Interviewer: The target is a bacterial DUF3363 domain-containing protein: MALRPCNRELAQAAKDIAADTGLAHRPVADGQRVAGIYRRSVMLASGRYTMLDDGMGFSLVPWKPVIEQRLGQQLAATVRGGGVSWEIGRQRGPAVG

The starting nanobody, numbered sequentially, is: EVQLVESGGGLVQPGGSLRLSCTTSTSLDFIYNMGWYRQAPGKQRELVASINLAGNTNYADSMKGRFTISRDNARNTVFLEMNNLTTEDTAVYYCNAKLAYGRGSLEDYWGQGTQVTVSS

Modelled complex:
């Protein structure tokens, strides 16, 4: 029996991050808008993923170069069809200096 | 410094409803998590509900279906609508805001609390 490799490695990455941080994993549904603090990224065989921490847990969202310089900032994204749309808007208030 | 002001508490009969408000001194866009917590006398403070910038919510299991958290970014306000209240819901309700200051510095801010009393 063959499971889809990206689902399995993503699930394992989420498990590893939960163990390391103590944060609960909050899976992202198709079409869901998510938000949180960009805390880290993880490189998987299927691609690079972004850890967003929203104070109630964390989500893993596909990474894109547009967020490269935004570590530590609050970001929002919509995940749809295996892709991601990052909301790259104005930076105001208590952001990374 | 972020300041949080709760309002809307008071005395209500069992089965009744209340709407709590929490207004912040800064834009909700800078707050990655807003939440309501409560503390009854002699008990530990517990999560009631929280909401993030995307509108994703988290409720304690005992509050599911009775309480609703929502936000109004234009007024820098987060609400807690409480329905079907019982005497077990009697507590001081606190607003909490979580902010991230650059380079991973995370801060919690708390309001002064608002009393909710459910009594016949």
């Amino acid at each position: 029996m063959a499971l889809r490799p990206c689902n399995r490695e993503l699930a394992q990455a989420a498990k590893d991050i939960a163990a390391d941080t103590g944060l609960a994993h909050r899976p992202v549904a198709d079409g869901q808008r998510v938000a949180g603090i960009y805390r880290r990224s993880v490189m998987l065989a299927s691609g690079r993923y972004t850890m967003l921490d929203d104070g109630m847990g964390f989500s893993l969202v596909p990474w894109k170069p547009v967020i490269e310089q935004r570590l530590g900032q609050q970001l929002a994204a919509t995940v749809r069809g295996g892709g991601v749309s990052w909301e790259i808007g104005r930076q105001r208030g208590p952001a990374v200096g | 410094e972020v300041q949080l002001v709760e309002s809307g508490g008071g005395l209500v009969q069992p089965g009744g409803s209340l709407r709590l408000s929490c207004t912040t001194s800064t834009s909700l866009d800078f707050i990655y998590n807003m939440g309501w917590y409560r503390q009854a006398p002699g008990k530990q403070r517990e999560l009631v509900a929280s909401i993030n910038l995307a509108g994703n919510t988290n409720y304690a299991d005992s509050m599911k279906g009775r309480f609703t958290i929502s936000r109004d970014n234009a007024r820098n306000t987060v609400f807690l609508e409480m329905n079907n209240l019982t005497t077990e819901d009697t507590a001081v309700y606190y607003c909490n805001a979580k902010l991230a200051y650059g380079r991973g510095s995370l801060e919690d801010y708390w309001g002064q609390g608002t009393q909710v009393t459910v009594s016949s």

Designer: All structures and outcomes here are computed predictions, not measurements.

Interviewer: What do F30S and G102W do to the nanobody?

Designer: Predicted binding is sharply reduced, with no reliable pose. Binder F30 lay against target R92, G93 and P94, while G102 only grazed target V96. Lost aromatic surface or added bulk could be responsible.

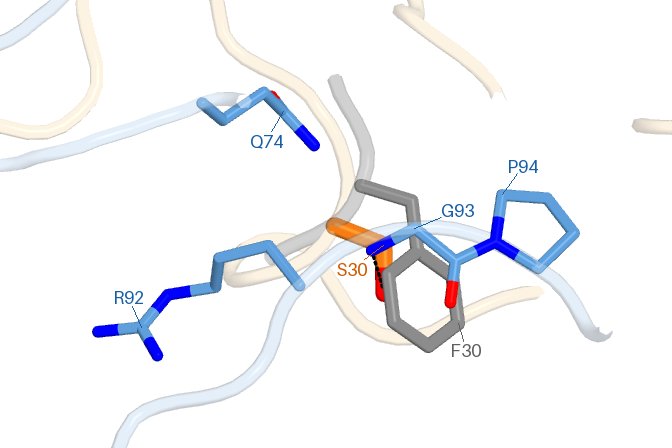
F30S beside target Q74, R92, G93 and P94, with the old side chain gray, the new orange and target residues blue. Dashes in these pictures mark polar contacts in a single prediction; the text goes by what most predictions agree on, which may be fewer bonds.

Interviewer: And F30S with Y32K, L53Q and R103E?

Designer: This mutant scores far below the start and cannot be placed confidently. Binder Y32 covered target I37, D54, G55 and Q74, and L53 also met Q74. Making three hydrophobic contact residues polar plausibly costs too much.

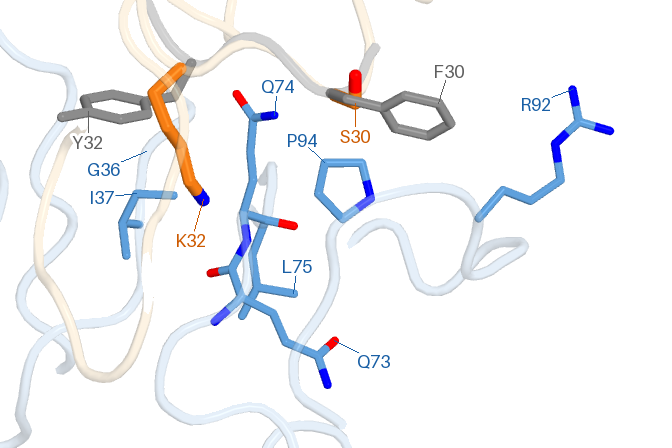
Y32K and F30S, laid onto the earlier pose, near target I37, Q74 and P94.

Interviewer: What about L53I and A54L in CDR2?

Designer: They are predicted to impair binding severely, leaving the pose uncertain. Both stay hydrophobic, so shape may matter where binder A54 meets target strand residues R33 to A35 and L53 meets target Q74.

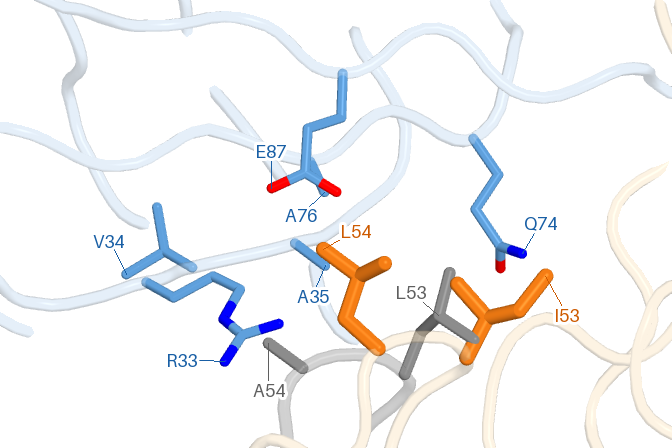
A54L and L53I near target R33, V34, A35 and Q74.

Interviewer: How do Y32R and L53V fare?

Designer: Far below the start, again without a dependable pose. Arginine brings charge beside target I37, and valine shortens the reach toward target Q74; either might unsettle the fit.

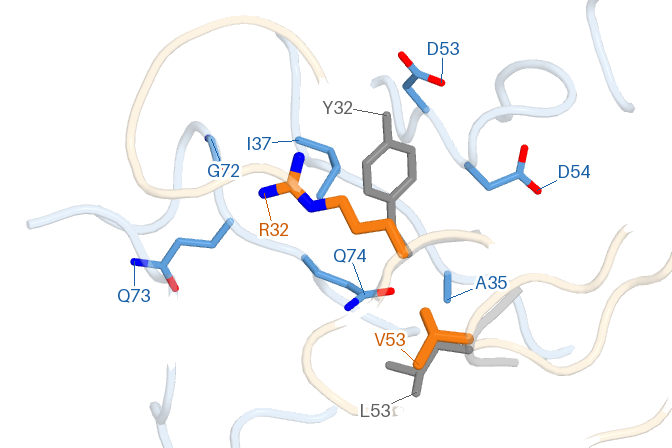
Y32R and L53V, laid onto the earlier pose, near target I37, D54 and Q74.

Interviewer: What happens with S50N and E107Y?

Designer: Predicted binding is greatly improved, making this the working design. Binder S50 only brushed target M56, whereas the longer asparagine rests against it, and binder L53 gains target A35. Position 107 has no steady contact before or after, but the two effects cannot be separated.

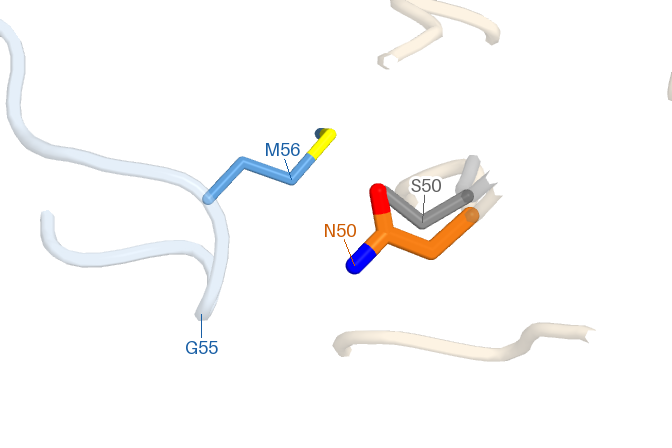
S50N beside target G55 and M56.

Interviewer: Now D29E, F30L, Y32F and T57I?

Designer: The mutant scores far below the working design. Backbone hydrogen bonds from binder 29 to target Q74 and binder 57 to target R26 disappear. F32 keeps target I37 and D54 but loses Q74, and L30 shifts to target V96. These losses may add up.

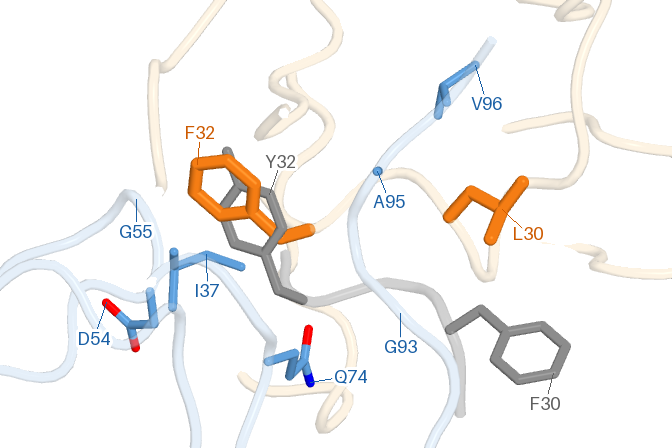
Y32F and F30L near target I37, D54, Q74 and V96.

Interviewer: What of N33D with N58R?

Designer: Predicted binding falls steeply, and no convincing pose emerges. Binder N33 hydrogen-bonded to the backbone of target D54, and N58 lay against target M56. Aspartate near that acidic residue, or arginine near target R26, could be repelled.

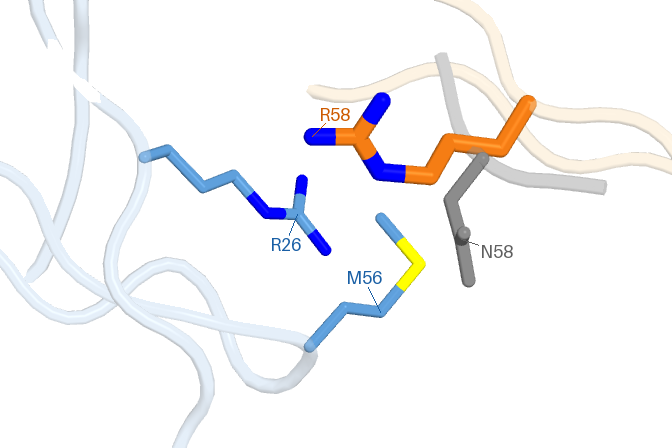
N58R near target R26 and M56.

Interviewer: And A54I with Y101V?

Designer: Predicted binding is essentially unchanged, so the working design stays. Binder I54 keeps target R33 and V34 and adds A35, while V101 gives up tyrosine's contacts with target P94 and V96. Gains may offset losses, and position 54 apparently tolerates some bulk.

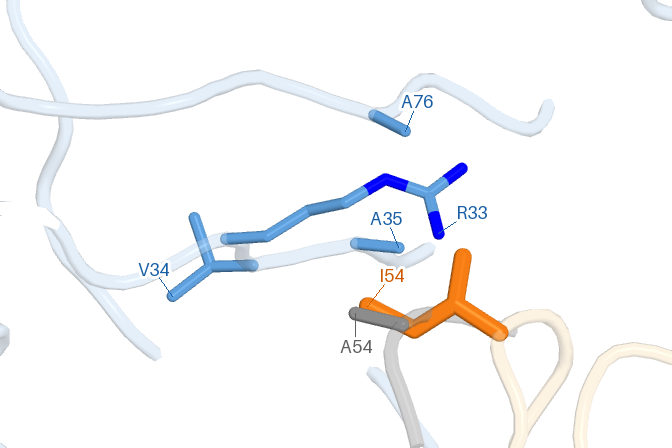
A54I beside target R33, V34 and A35.

Interviewer: What about F30N, L53H, A54Y and G102N?

Designer: Together they score far lower, with no trustworthy pose. Binder L53 and A54 sat against target R33 to A35, where two rings may be too much, and the phenylalanine against target R92 to P94 is also gone.

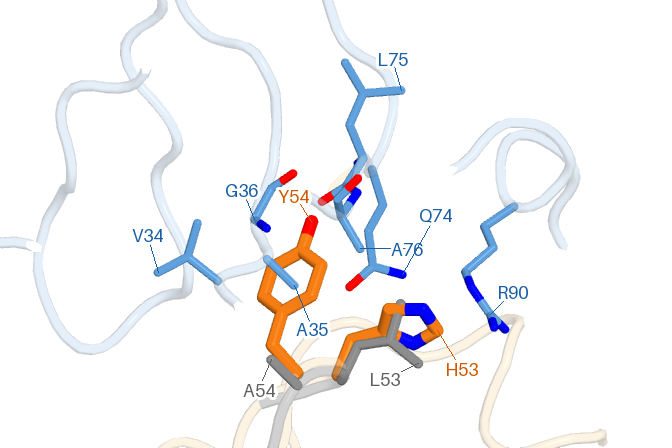
A54Y and L53H, laid onto the earlier pose, near target V34, A35 and Q74.

Interviewer: How do F30K and T57D compare?

Designer: They score about level with the working design and are not kept. Binder K30 leaves target R92 to P94 and just grazes Q74, while D57 loses the backbone bond to target R26. The contacts don't explain why this costs so little.

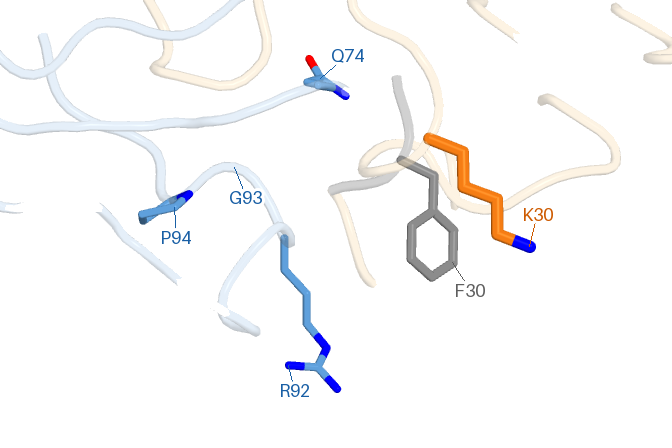
F30K near target Q74, R92, G93 and P94.

Interviewer: And F30L with Y32L, both in CDR1?

Designer: The pair is predicted to improve binding and is carried forward. Binder L32 keeps target I37, D54 and Q74 and adds G36, while L30 makes only light contacts. In CDR3, the backbone of G104 gains hydrogen bonds to target R39 and G72. The smaller side chains may let the loops settle closer.

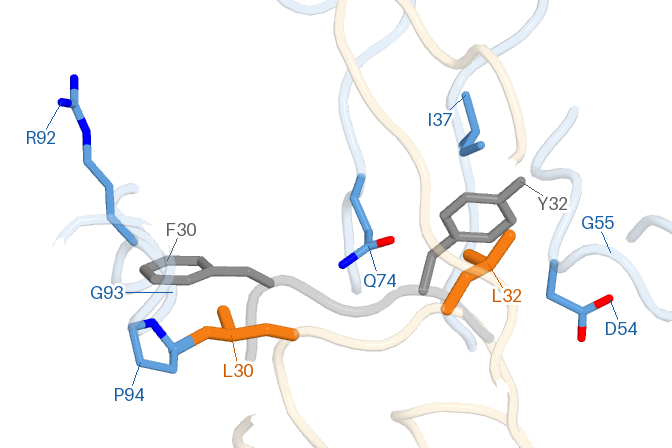
Y32L and F30L near target I37, D54, Q74 and P94.

Interviewer: What do N56T and G102N do?

Designer: Predicted binding is reduced. Binder N56 hydrogen-bonded to the backbone of target R33; the shorter threonine instead leans on target R26. N102 hardly reaches the target, so the lost bond seems the likelier cause.

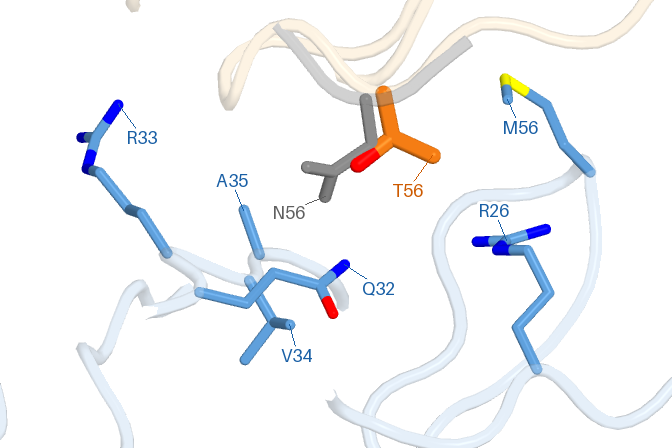
N56T near target R26, R33 and V34.

Interviewer: Next, T26R, L30F, G102N and L106V?

Designer: This mutant scores above the working design and replaces it. Binder R26 lies against target P94, which threonine only brushed. The restored F30 contacts target Q91, and the backbones of F30 and L32 both hydrogen-bond to target Q74. N102 and V106 touch only lightly, suggesting that CDR1 supplies the gain, though no substitution is isolated.

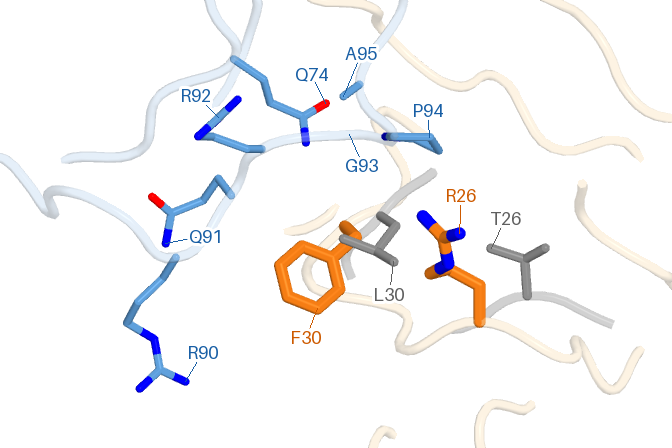
L30F and T26R near target Q74, Q91 and P94.

Interviewer: What about D29P, N33L, L53I and A54L?

Designer: They are predicted to impair binding greatly, and the pose changes. Proline forfeits binder D29's salt bridge with target R90, and L33 lacks asparagine's bond to the backbone of target D54. Binder 53 and 54 slide off target R33 toward D54, perhaps because those polar anchors are gone.

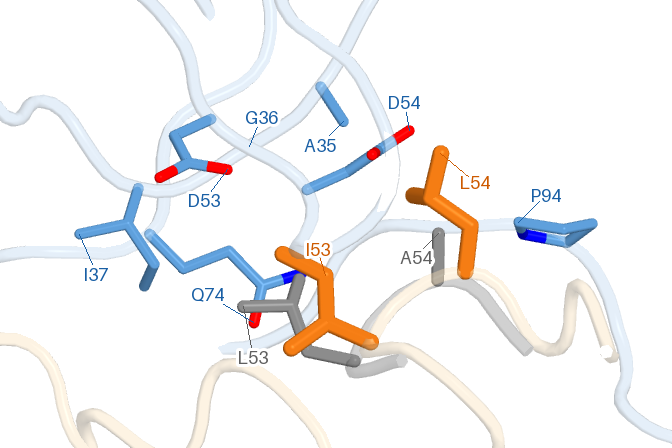
L53I and A54L near target A35, D54 and Q74, with the old binder laid onto the new pose.

Interviewer: And N50S with L53I?

Designer: That scores below the working design. Binder S50 still touches target M56, but N33 and N52 no longer do. I53 keeps target A35 and Q74 yet misses Q91, and binder F30 loses its bond to Q74. Either substitution could be loosening the fit.

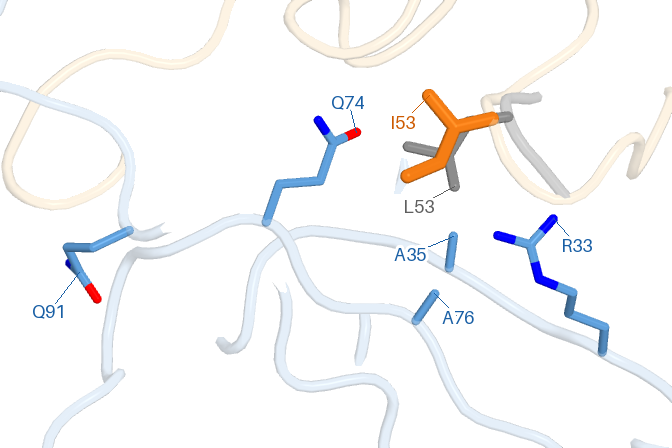
L53I near target R33, A35, Q74 and Q91.

Interviewer: How do L32I and R103P fare?

Designer: Predicted binding drops. Binder P103 rests on target G72, which arginine only grazed, but I32 loses target G36 and Q74, and both CDR1 backbone bonds to Q74 vanish. Branching next to the backbone may suit this spot less well than leucine's shape.

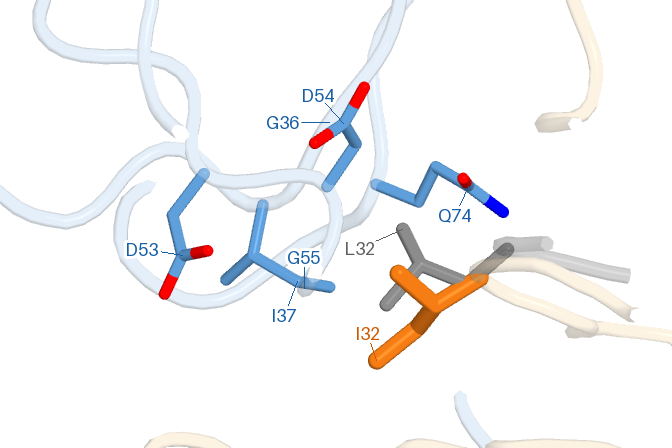
L32I near target G36, I37, D54 and Q74.

Interviewer: What happens with L53D and N58E?

Designer: The mutant scores far lower. Binder D53 forms a salt bridge with target R92, and E58 another with target R26. However, the backbone bonds from binder F30 and L32 to target Q74, and from T57 to target R26, are lost. The new charge pairs probably cannot repay that and the cost of shedding water.

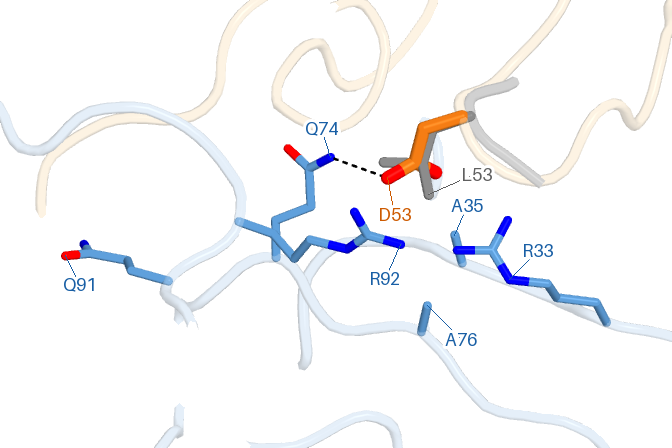
L53D near target A35, Q74 and R92.

Interviewer: And N50S, N56R, Y101G and N102G?

Designer: Predicted binding is much reduced. Binder R56 trades the bond to target R33 for others, but brings its positive charge close to target R26. S50 only skims target M56, G101 loses target P94, and the CDR1 bonds to target Q74 break. The blame may be shared.

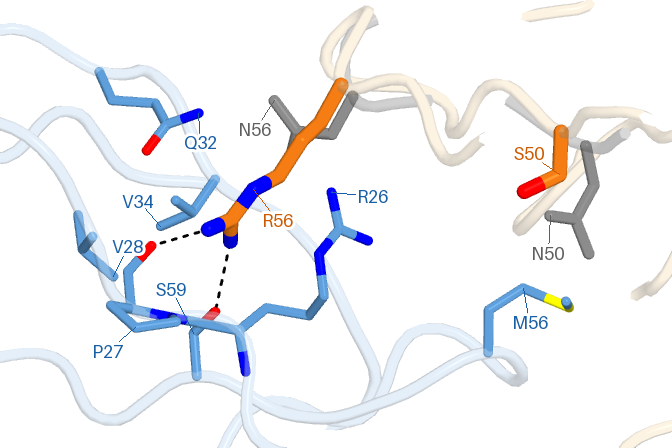
N56R and N50S near target R26, Q32 and M56.

Interviewer: Which design is best overall?

Designer: The one carrying T26R, Y32L, S50N, G102N, L106V and E107Y. It scores far above the start, with a confidently predicted interface: EVQLVESGGGLVQPGGSLRLSCTTSRSLDFILNMGWYRQAPGKQRELVANINLAGNTNYADSMKGRFTISRDNARNTVFLEMNNLTTEDTAVYYCNAKLAYNRGSVYDYWGQGTQVTVSS

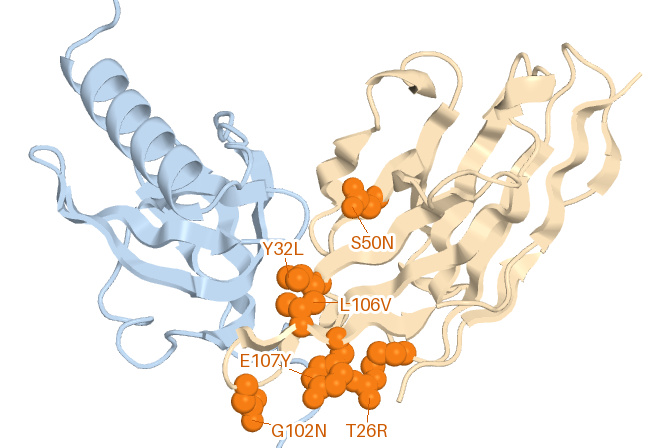
The final complex, target pale blue and binder pale orange, with side chains that differ from the start as orange spheres.

Interviewer: What does this target want from a binder?

Designer: The predictions favor close packing around target Q74, framed by hydrogen bonds. Leucine at binder 32 covers target G36, I37 and Q74, leucine at 53 covers target A35, Q74 and Q91, and the backbones of binder 30 and 32 bond to Q74. Neutral asparagines suit binder 33, 50, 52, 56 and 58, along target D54, M56 and the R33 backbone. At the edges, binder D29 pairs with target R90, R26 and Y101 flank target P94, and the G104 backbone bonds to target R39 and G72.

Binder 30, 54 and 101 appear more forgiving. The predictions argue against replacing L53, putting charge at 32, 33, 56 or 58, or trading backbone hydrogen bonds for salt bridges, although each of these lessons comes from combined substitutions.